The target is the mRNA interferase RelE from Pseudomonadota: MSYELAFYPSAQREWDKLDNSIKQQFKNVLARRLENPRVPSAALHNMPDCYKIKLRRAGYRLVYHVDDNVIVVSVISVGKRERNAVYDTAQNRLHNDE

The starting binder is a nanobody, numbered sequentially along its chain: QVQLVESGGGLVQAGDSLRLSCAASGRGFEFMPFGWFRQAPGKERERVASIRGLDDKTDYADSVKGRFTISRDNAKRTLYLQMNTLKPEDTAVYYCAARHLRRWAYWGQGTQVTVSS

In silico complex, binder last:
């Protein structure tokens, strides 16, 4: 079952700032995740239905939410790794619908 | 929110080719699934072609396979429909559409294509 991808507006702004090579790496992983988005090893334990993608060499992270009712994966935040900033931002955006 | 504007329609003769363009504004163009639809007089609107956002996988209605090609240019934020070997039955108003939350949520106002015999 193939999920559709959406972005929070603020996550779209973060995405637009990424280099094309970083975008392509995320696109490759997202394409696979949209076929099976609930990956246990990627789950964020304090954020229900949320999962992460790490680009370890590039030092980037992306957080997404899975909605099985509408079959949509929504990107909540994306950015360089720095002390959980991406995860904290995603958690705040879930509360504020940003 | 995405705004869509079609162009390139017109009157052509059977056997001719025509390329439609759809300019998109708004965020998320490179991820959105897009489609071309058409509506002939007295008929229901039908999907002609669609393109998936992440890997550009395409799908076509049987009536246009081999003749029509959907494509897009992310840098220009433009969706295209190349229509070859046009037939009178291809006469319709053509619409571009964008998919959101698994629905065709955003639509242009359409461009007329008329194919005379």
């Amino acid at each position: 079952m193939s999920y559709e991808l959406a972005f929070y507006p603020s996550a779209q702004r973060e995405w637009d700032k990424l280099d094309n090579s970083i975008k392509q790496q995320f696109k490759n992983v997202l394409a696979r995740r949209l076929e099976n988005p609930r990956v246990p090893s990627a789950a964020l334990h304090n954020m229900p239905d949320c999962y992460k993608i790490k680009l370890r060499r590039a030092g980037y992270r992306l957080v997404y939410h899975v909605d099985d009712n509408v079959i949509v994966v929504s990107v909540i935040s994306v950015g360089k790794r720095e002390r959980n900033a991406v995860y904290d931002t995603a958690q705040n955006r879930l509360h504020n619908d940003e | 929110q995405v705004q869509l504007v079609e162009s390139g329609g017109g009157l052509v003769q059977a056997g001719d080719s025509l390329r439609l363009s759809c300019a998109a504004s708004g965020r998320g163009f490179e991820f959105m699934p897009f489609g071309w639809f058409r509506q002939a007089p007295g008929k229901e609107r039908e999907r002609v072609a669609s393109i998936r956002g992440l890997d550009d996988k395409t799908d076509y209605a049987d009536s246009v396979k081999g003749r029509f090609t959907i494509s897009r240019d992310n840098a220009k934020r433009t969706l295209y429909l190349q229509m070859n070997t046009l037939k009178p039955e291809d006469t319709a108003v053509y619409y571009c559409a964008a998919r959101h939350l698994r629905r065709w949520a955003y639509w242009g106002q359409g461009t007329q294509v008329t194919v005379s015999s």

The site spans target helices (Q12, W15, D16, K27, L30, A31, L34, E35), strands (E4, L5, F7, I71, V72, S74) and loops (S2, Y3, V70). All structures and binding outcomes here are computed, and none is measured. Each round makes changes to the best design so far and is compared with it.

Problem: Binder F31 (CDR1) packs against target L5, F7, W15 and K27, and binder L101 (CDR3) against target V72. Would F31->Y with L101->F bind less well?

Solution: Yes, less well by prediction, so both are dropped. No reliable pose emerges. A hydroxyl may suit the largely nonpolar patch poorly, but either change could be responsible.

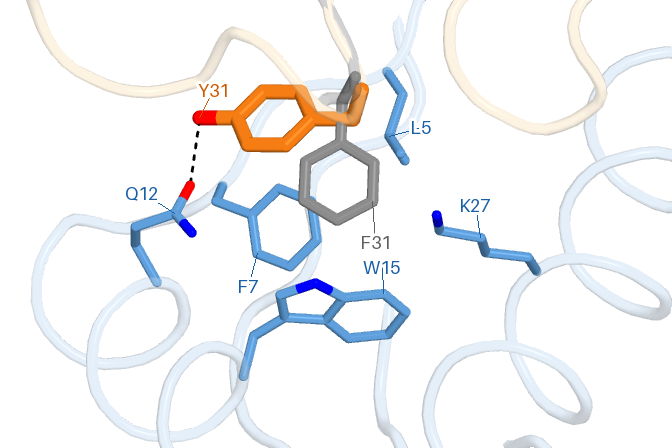
F31->Y with target L5, F7, W15 and K27; the old side chain is gray, the new orange and the target blue. Here and below, any dashes link polar atoms that lie close in one sampled model; some don't hold up in repeat predictions, and the text doesn't count them.

Problem: Binder L54 (CDR2) rests on target L5, K27, L30, A31 and L34. Binder R102 (CDR3) hydrogen-bonds to target S2 and E4 and touches I71. Is L54->H with R102->K a gain or a loss?

Solution: A predicted loss, and not kept. The binder's placement becomes uncertain, perhaps because histidine is too polar among leucines or lysine cannot reproduce arginine's contacts.

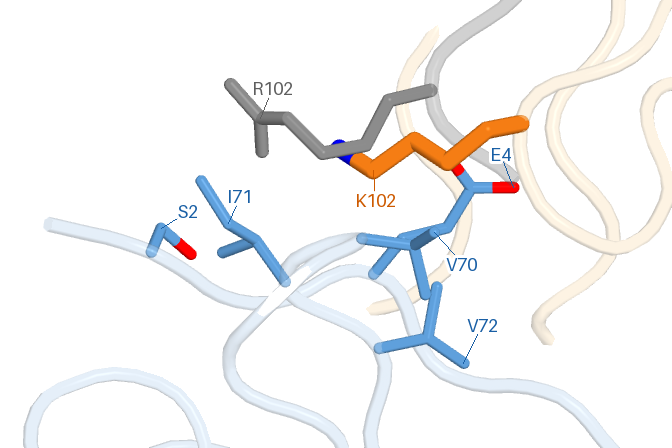
R102->K with target S2, E4 and I71.

Problem: Binder R27 (CDR1) touches target Q12 and R13 and forms a salt bridge with D16, while binder L101 touches target V72. What do R27->Y and L101->M do to the complex?

Solution: Nothing notable is predicted, and the starting design stays. Binder Y27 only grazes target F7 and Q12, and M101 keeps the V72 contact. The salt bridge may be dispensable here.

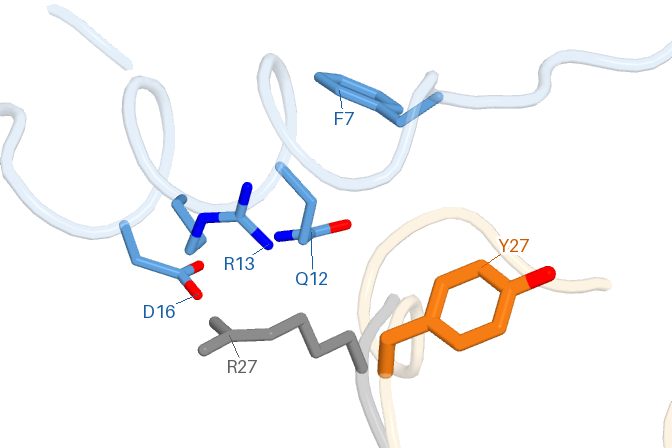
R27->Y with target F7, Q12, R13 and D16.

Problem: Binder M32 (CDR1) and G53 (CDR2) make no lasting contact, while L54 lies among the target's leucines. What would you expect from M32->A, G53->W and L54->V?

Solution: Expect stronger binding; all three carry forward. Binder W53 packs against target L5, W15 and K27, V54 keeps K27, L30 and A31, and A32 makes no contact. Binder F31 trades target L5 for Q12, and E30 loses its salt bridge to target K27. The indole plausibly fills vacant space, though no change is isolated.

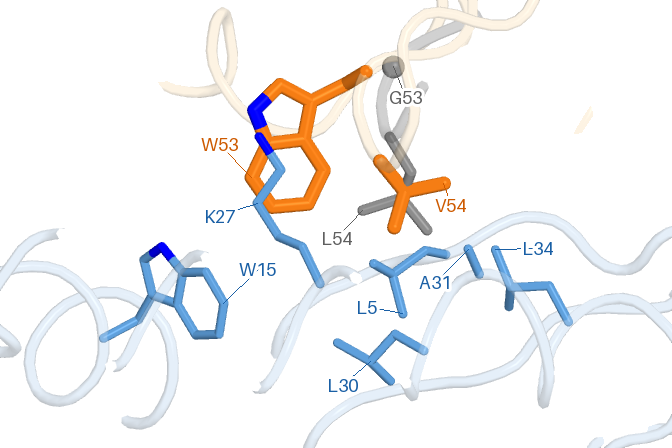
L54->V and G53->W with target L5, W15, K27, L30 and A31.

Problem: Binder F29 (CDR1) has no stable target contact. Would F29->L bind less well?

Solution: No, it is predicted to bind better and is kept. L29 also stays off the target, but neighboring E30 gains a hydrogen bond to target Q12, suggesting an indirect effect on loop shape.

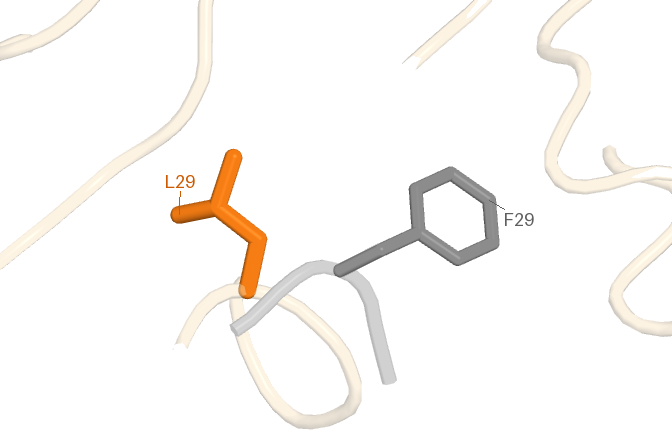
F29->L, with the old binder overlaid on the new pose and no target residue near enough to draw.

Problem: Binder D55 (CDR2) sits against target A31. Is D55->R a gain or a loss?

Solution: A large predicted loss, so D55 stays. The pose shifts, and R55 merely brushes target A31, R32 and E35. Binder R52 loses its salt bridge to E35, and binder E30 swaps target Q12 for W15 and K27. A long cation may fit badly beside target R32.

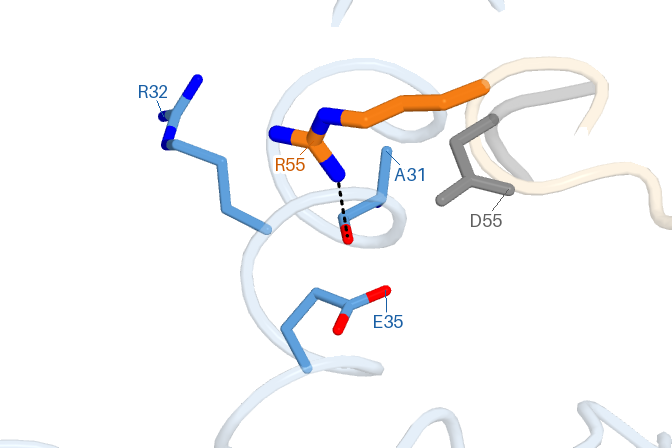
D55->R with target A31, R32 and E35, the old binder overlaid on the new pose.

Problem: Binder E30 hydrogen-bonds to target Q12, and binder W53 now covers target L5, F7, W15 and K27. What do E30->S and W53->Q do?

Solution: They greatly weaken the modelled complex and are discarded. No dependable pose remains. Glutamine probably cannot replace the broad ring, and serine may be too short to reach Q12.

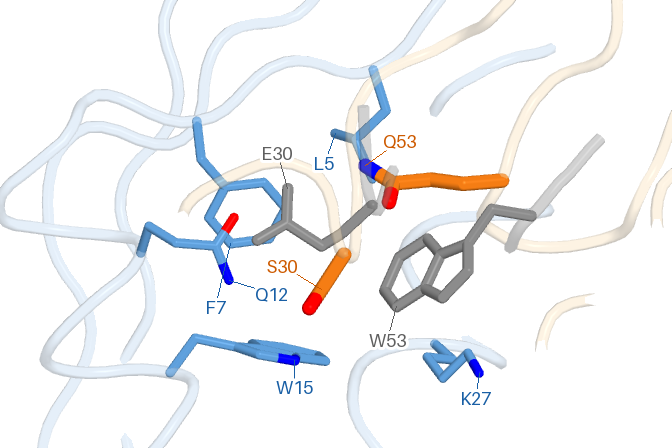
W53->Q and E30->S with target L5, F7, Q12, W15 and K27.

Problem: Binder P33 (CDR1) grazes target E4, and binder V54 contacts target L5, K27, L30 and A31. What would you expect from P33->T with V54->L?

Solution: Expect much weaker binding; neither is kept. T33 loses touch and L54 matches valine's contacts, but binder W53 leaves target L5 and W15, despite a new salt bridge from binder K57 to target E35. Leucine may crowd the tryptophan, or losing proline may loosen CDR1.

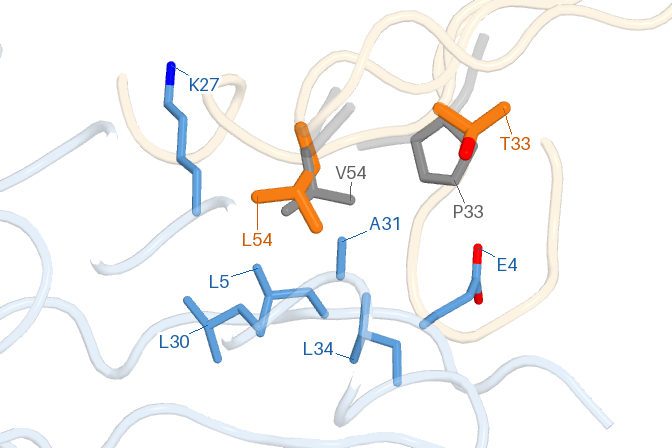
V54->L and P33->T with target E4, L5, K27, L30 and A31.

Problem: Binder W53 packs against target L5, F7, W15 and K27. Would W53->Y bind less well?

Solution: Yes, less well by prediction, so tryptophan stays. Y53 hydrogen-bonds to target W15 and still touches K27, but loses L5 and F7. Broad nonpolar coverage seems worth more than the added bond.

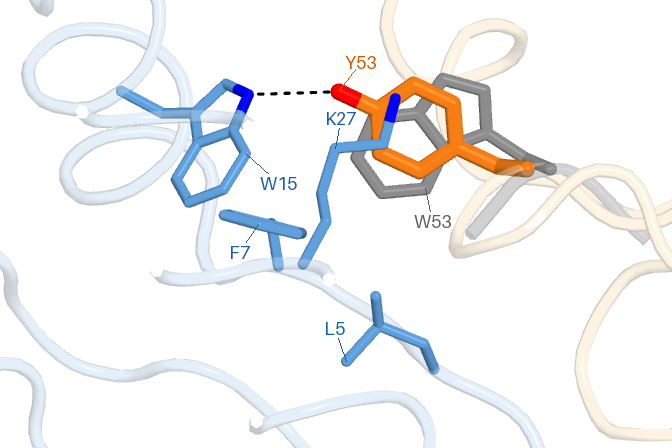
W53->Y with target L5, F7, W15 and K27.

Problem: Binder G28 (CDR1) makes no steady contact, while R102 engages target S2, E4 and I71. Is G28->K with R102->H a gain or a loss?

Solution: A predicted gain, and both carry forward. K28 stays off the target. H102 gives up S2, keeps E4 and I71, and hydrogen-bonds to the backbone of target V70 and I71. Binder L101 gains a backbone bond to E4, while binder R99 loses its E4 salt bridge. The compact ring may fit these strands better, though K28 could contribute.

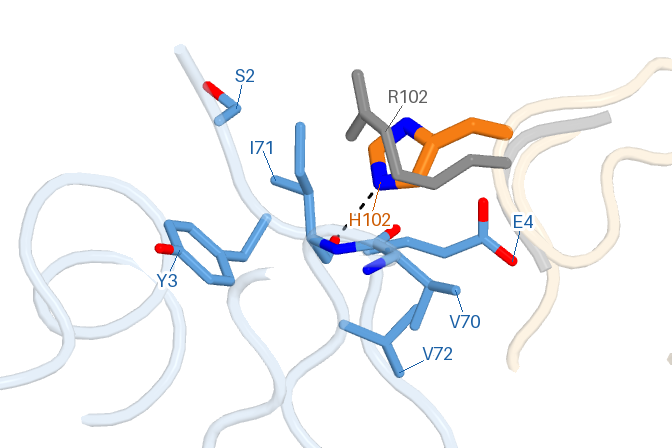
R102->H with target S2, E4, V70 and I71.

Problem: Binder E30 bonds to target Q12 but lies near the like-charged D16, and binder R99 (CDR3) just reaches target E4. What do E30->S and R99->Y do?

Solution: They sharply weaken the predicted complex and are dropped. No trustworthy pose is found. Losing the Q12 bond or the positive charge near E4 may outweigh any relief from repulsion.

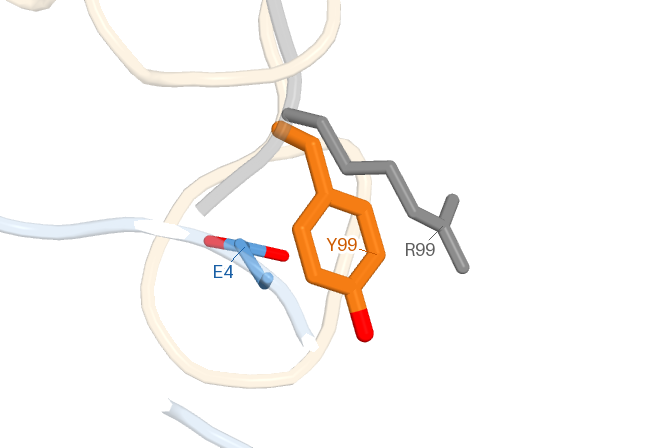
R99->Y with target E4, the variant overlaid on the earlier pose.

Problem: Binder R52 (CDR2) forms a salt bridge with target E35, and binder L101's backbone bonds to target E4. What would you expect from R52->D with L101->N?

Solution: Expect far weaker binding; neither stays. N101 keeps the backbone bond, but D52 loses contact, binder V54 leaves target L5, and binder D55 leaves target A31. Charge reversal opposite E35 is a likely, though unisolated, cause.

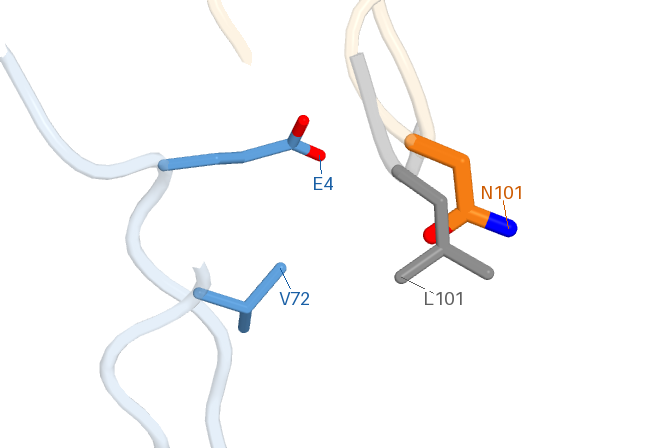
L101->N with target E4 and V72.

Problem: Binder R27 engages target Q12 and D16, and binder W53 covers target L5, F7, W15 and K27. Would R27->K with W53->P bind less well?

Solution: Yes, far less well by prediction, and both are discarded. The pose is unresolved. Lysine preserves the charge, so suspicion falls on proline, which removes the indole and constrains the backbone.

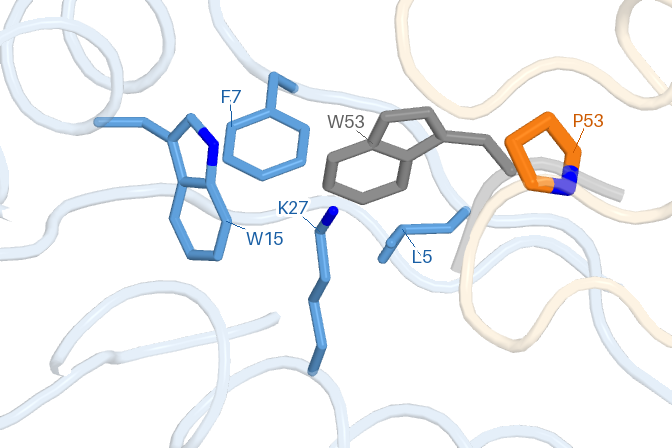
W53->P with target L5, F7, W15 and K27.

Problem: Binder R27 pairs with target D16, and binder D55 touches target A31. Is R27->H with D55->I a gain or a loss?

Solution: A large predicted loss, not kept. No convincing pose forms. Since replacing R27 is tolerated in round 3, the branched isoleucine may be disturbing CDR2, but the two effects cannot be separated.

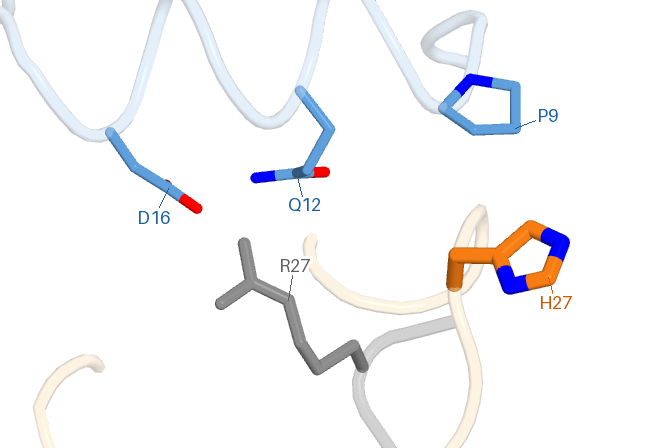
R27->H with target P9, Q12 and D16.

Problem: Binder F31 packs against target F7, Q12 and W15. What does F31->M do?

Solution: It greatly weakens the modelled complex, so F31 stays. M31 touches the same residues, yet binder L101 and H102 lose their backbone bonds to target E4, while binder K57 pairs with target E35. A rigid ring may seat the whole binder better than a flexible chain.

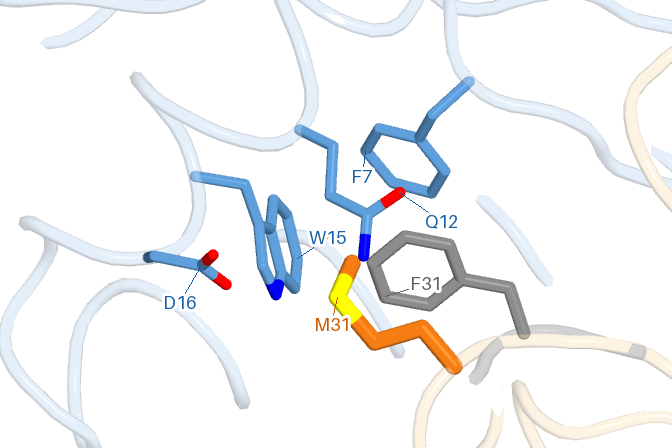
F31->M with target F7, Q12 and W15.

Problem: Binder F31 meets target F7, Q12 and W15, binder K57 (CDR2) lacks steady contact, and binder H102 holds target E4, V70 and I71. What would you expect from F31->M, K57->Y and H102->N?

Solution: Expect much weaker binding; none is kept. The pose shifts: M31 retains its neighbors, Y57 reaches target S2, N102 touches only V70, and binder V54 leaves target L30 and A31. F31->M alone is already costly, so the other two are hard to judge.

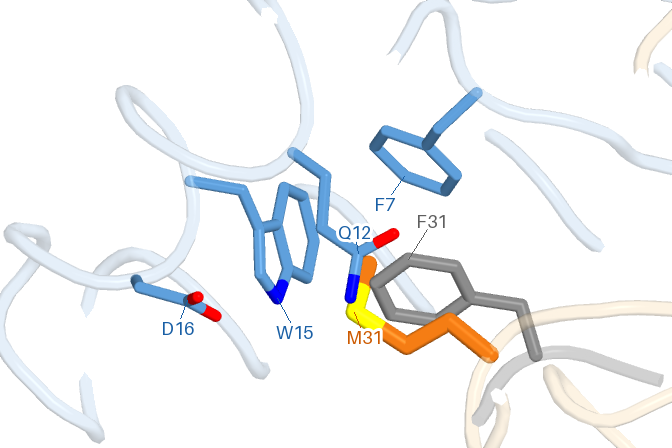
F31->M with target F7, Q12, W15 and D16.

Problem: Binder L101 bonds to target E4 through its backbone, and binder R103 (CDR3) has no lasting contact. Would L101->Y with R103->E bind less well?

Solution: No, it is predicted to bind better, and both are kept. Y101 retains the bond and packs against target V70 and V72, while E103 stays off the target. Binder P33 now packs against target E4, and binder R99 regains its salt bridge there. Covering the valines plausibly helps, though E103 may act indirectly.

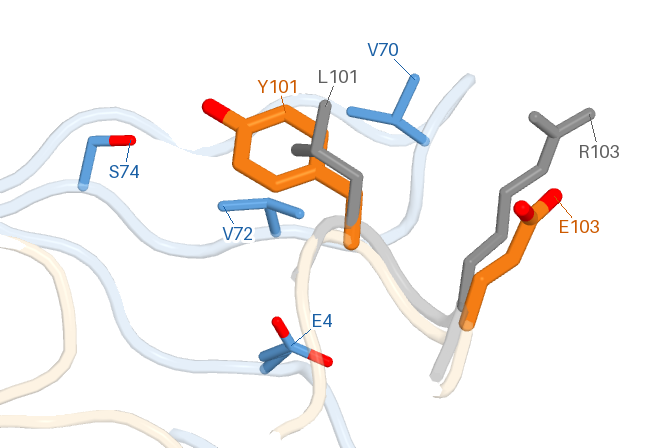
L101->Y and R103->E with target E4, V70 and V72.

The best design overall comes from round 17, with a confidently modelled interface and far better predicted binding than the start: QVQLVESGGGLVQAGDSLRLSCAASGRKLEFAPFGWFRQAPGKERERVASIRWVDDKTDYADSVKGRFTISRDNAKRTLYLQMNTLKPEDTAVYYCAARHYHEWAYWGQGTQVTVSS

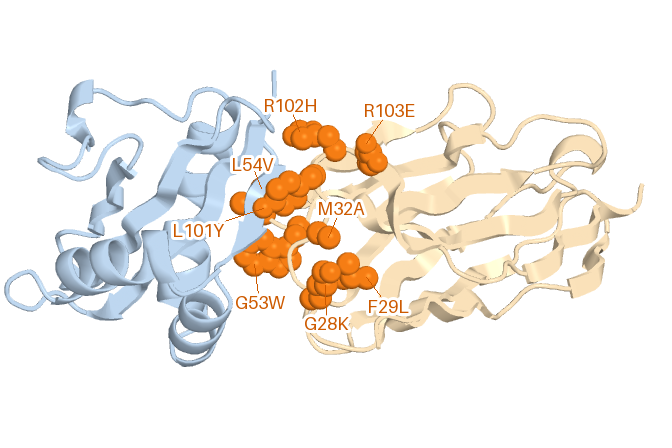
The final complex, with the target pale blue, the binder pale orange and side chains differing from the start as orange spheres.

The predictions favor an aromatic core: binder F31 against target F7, Q12 and W15, and binder W53 across target L5, F7, W15 and K27. Beside it, the small nonpolar V54 suits target L30, A31 and L34. In CDR3, they favor Y101 over the target's valines and H102 against target I71, both with backbone bonds to E4. Binder L29 seems to help indirectly.

At the rim, the favored design pairs binder R52 with target E35, R99 with E4, E30 with Q12 and, perhaps less critically, R27 with D16. The clearest changes to avoid are methionine at binder position 31, tyrosine at 53 and arginine at 55. Serine at 30, aspartate at 52 and glutamine or proline at 53 also look unfavorable, though each is tested only alongside another change.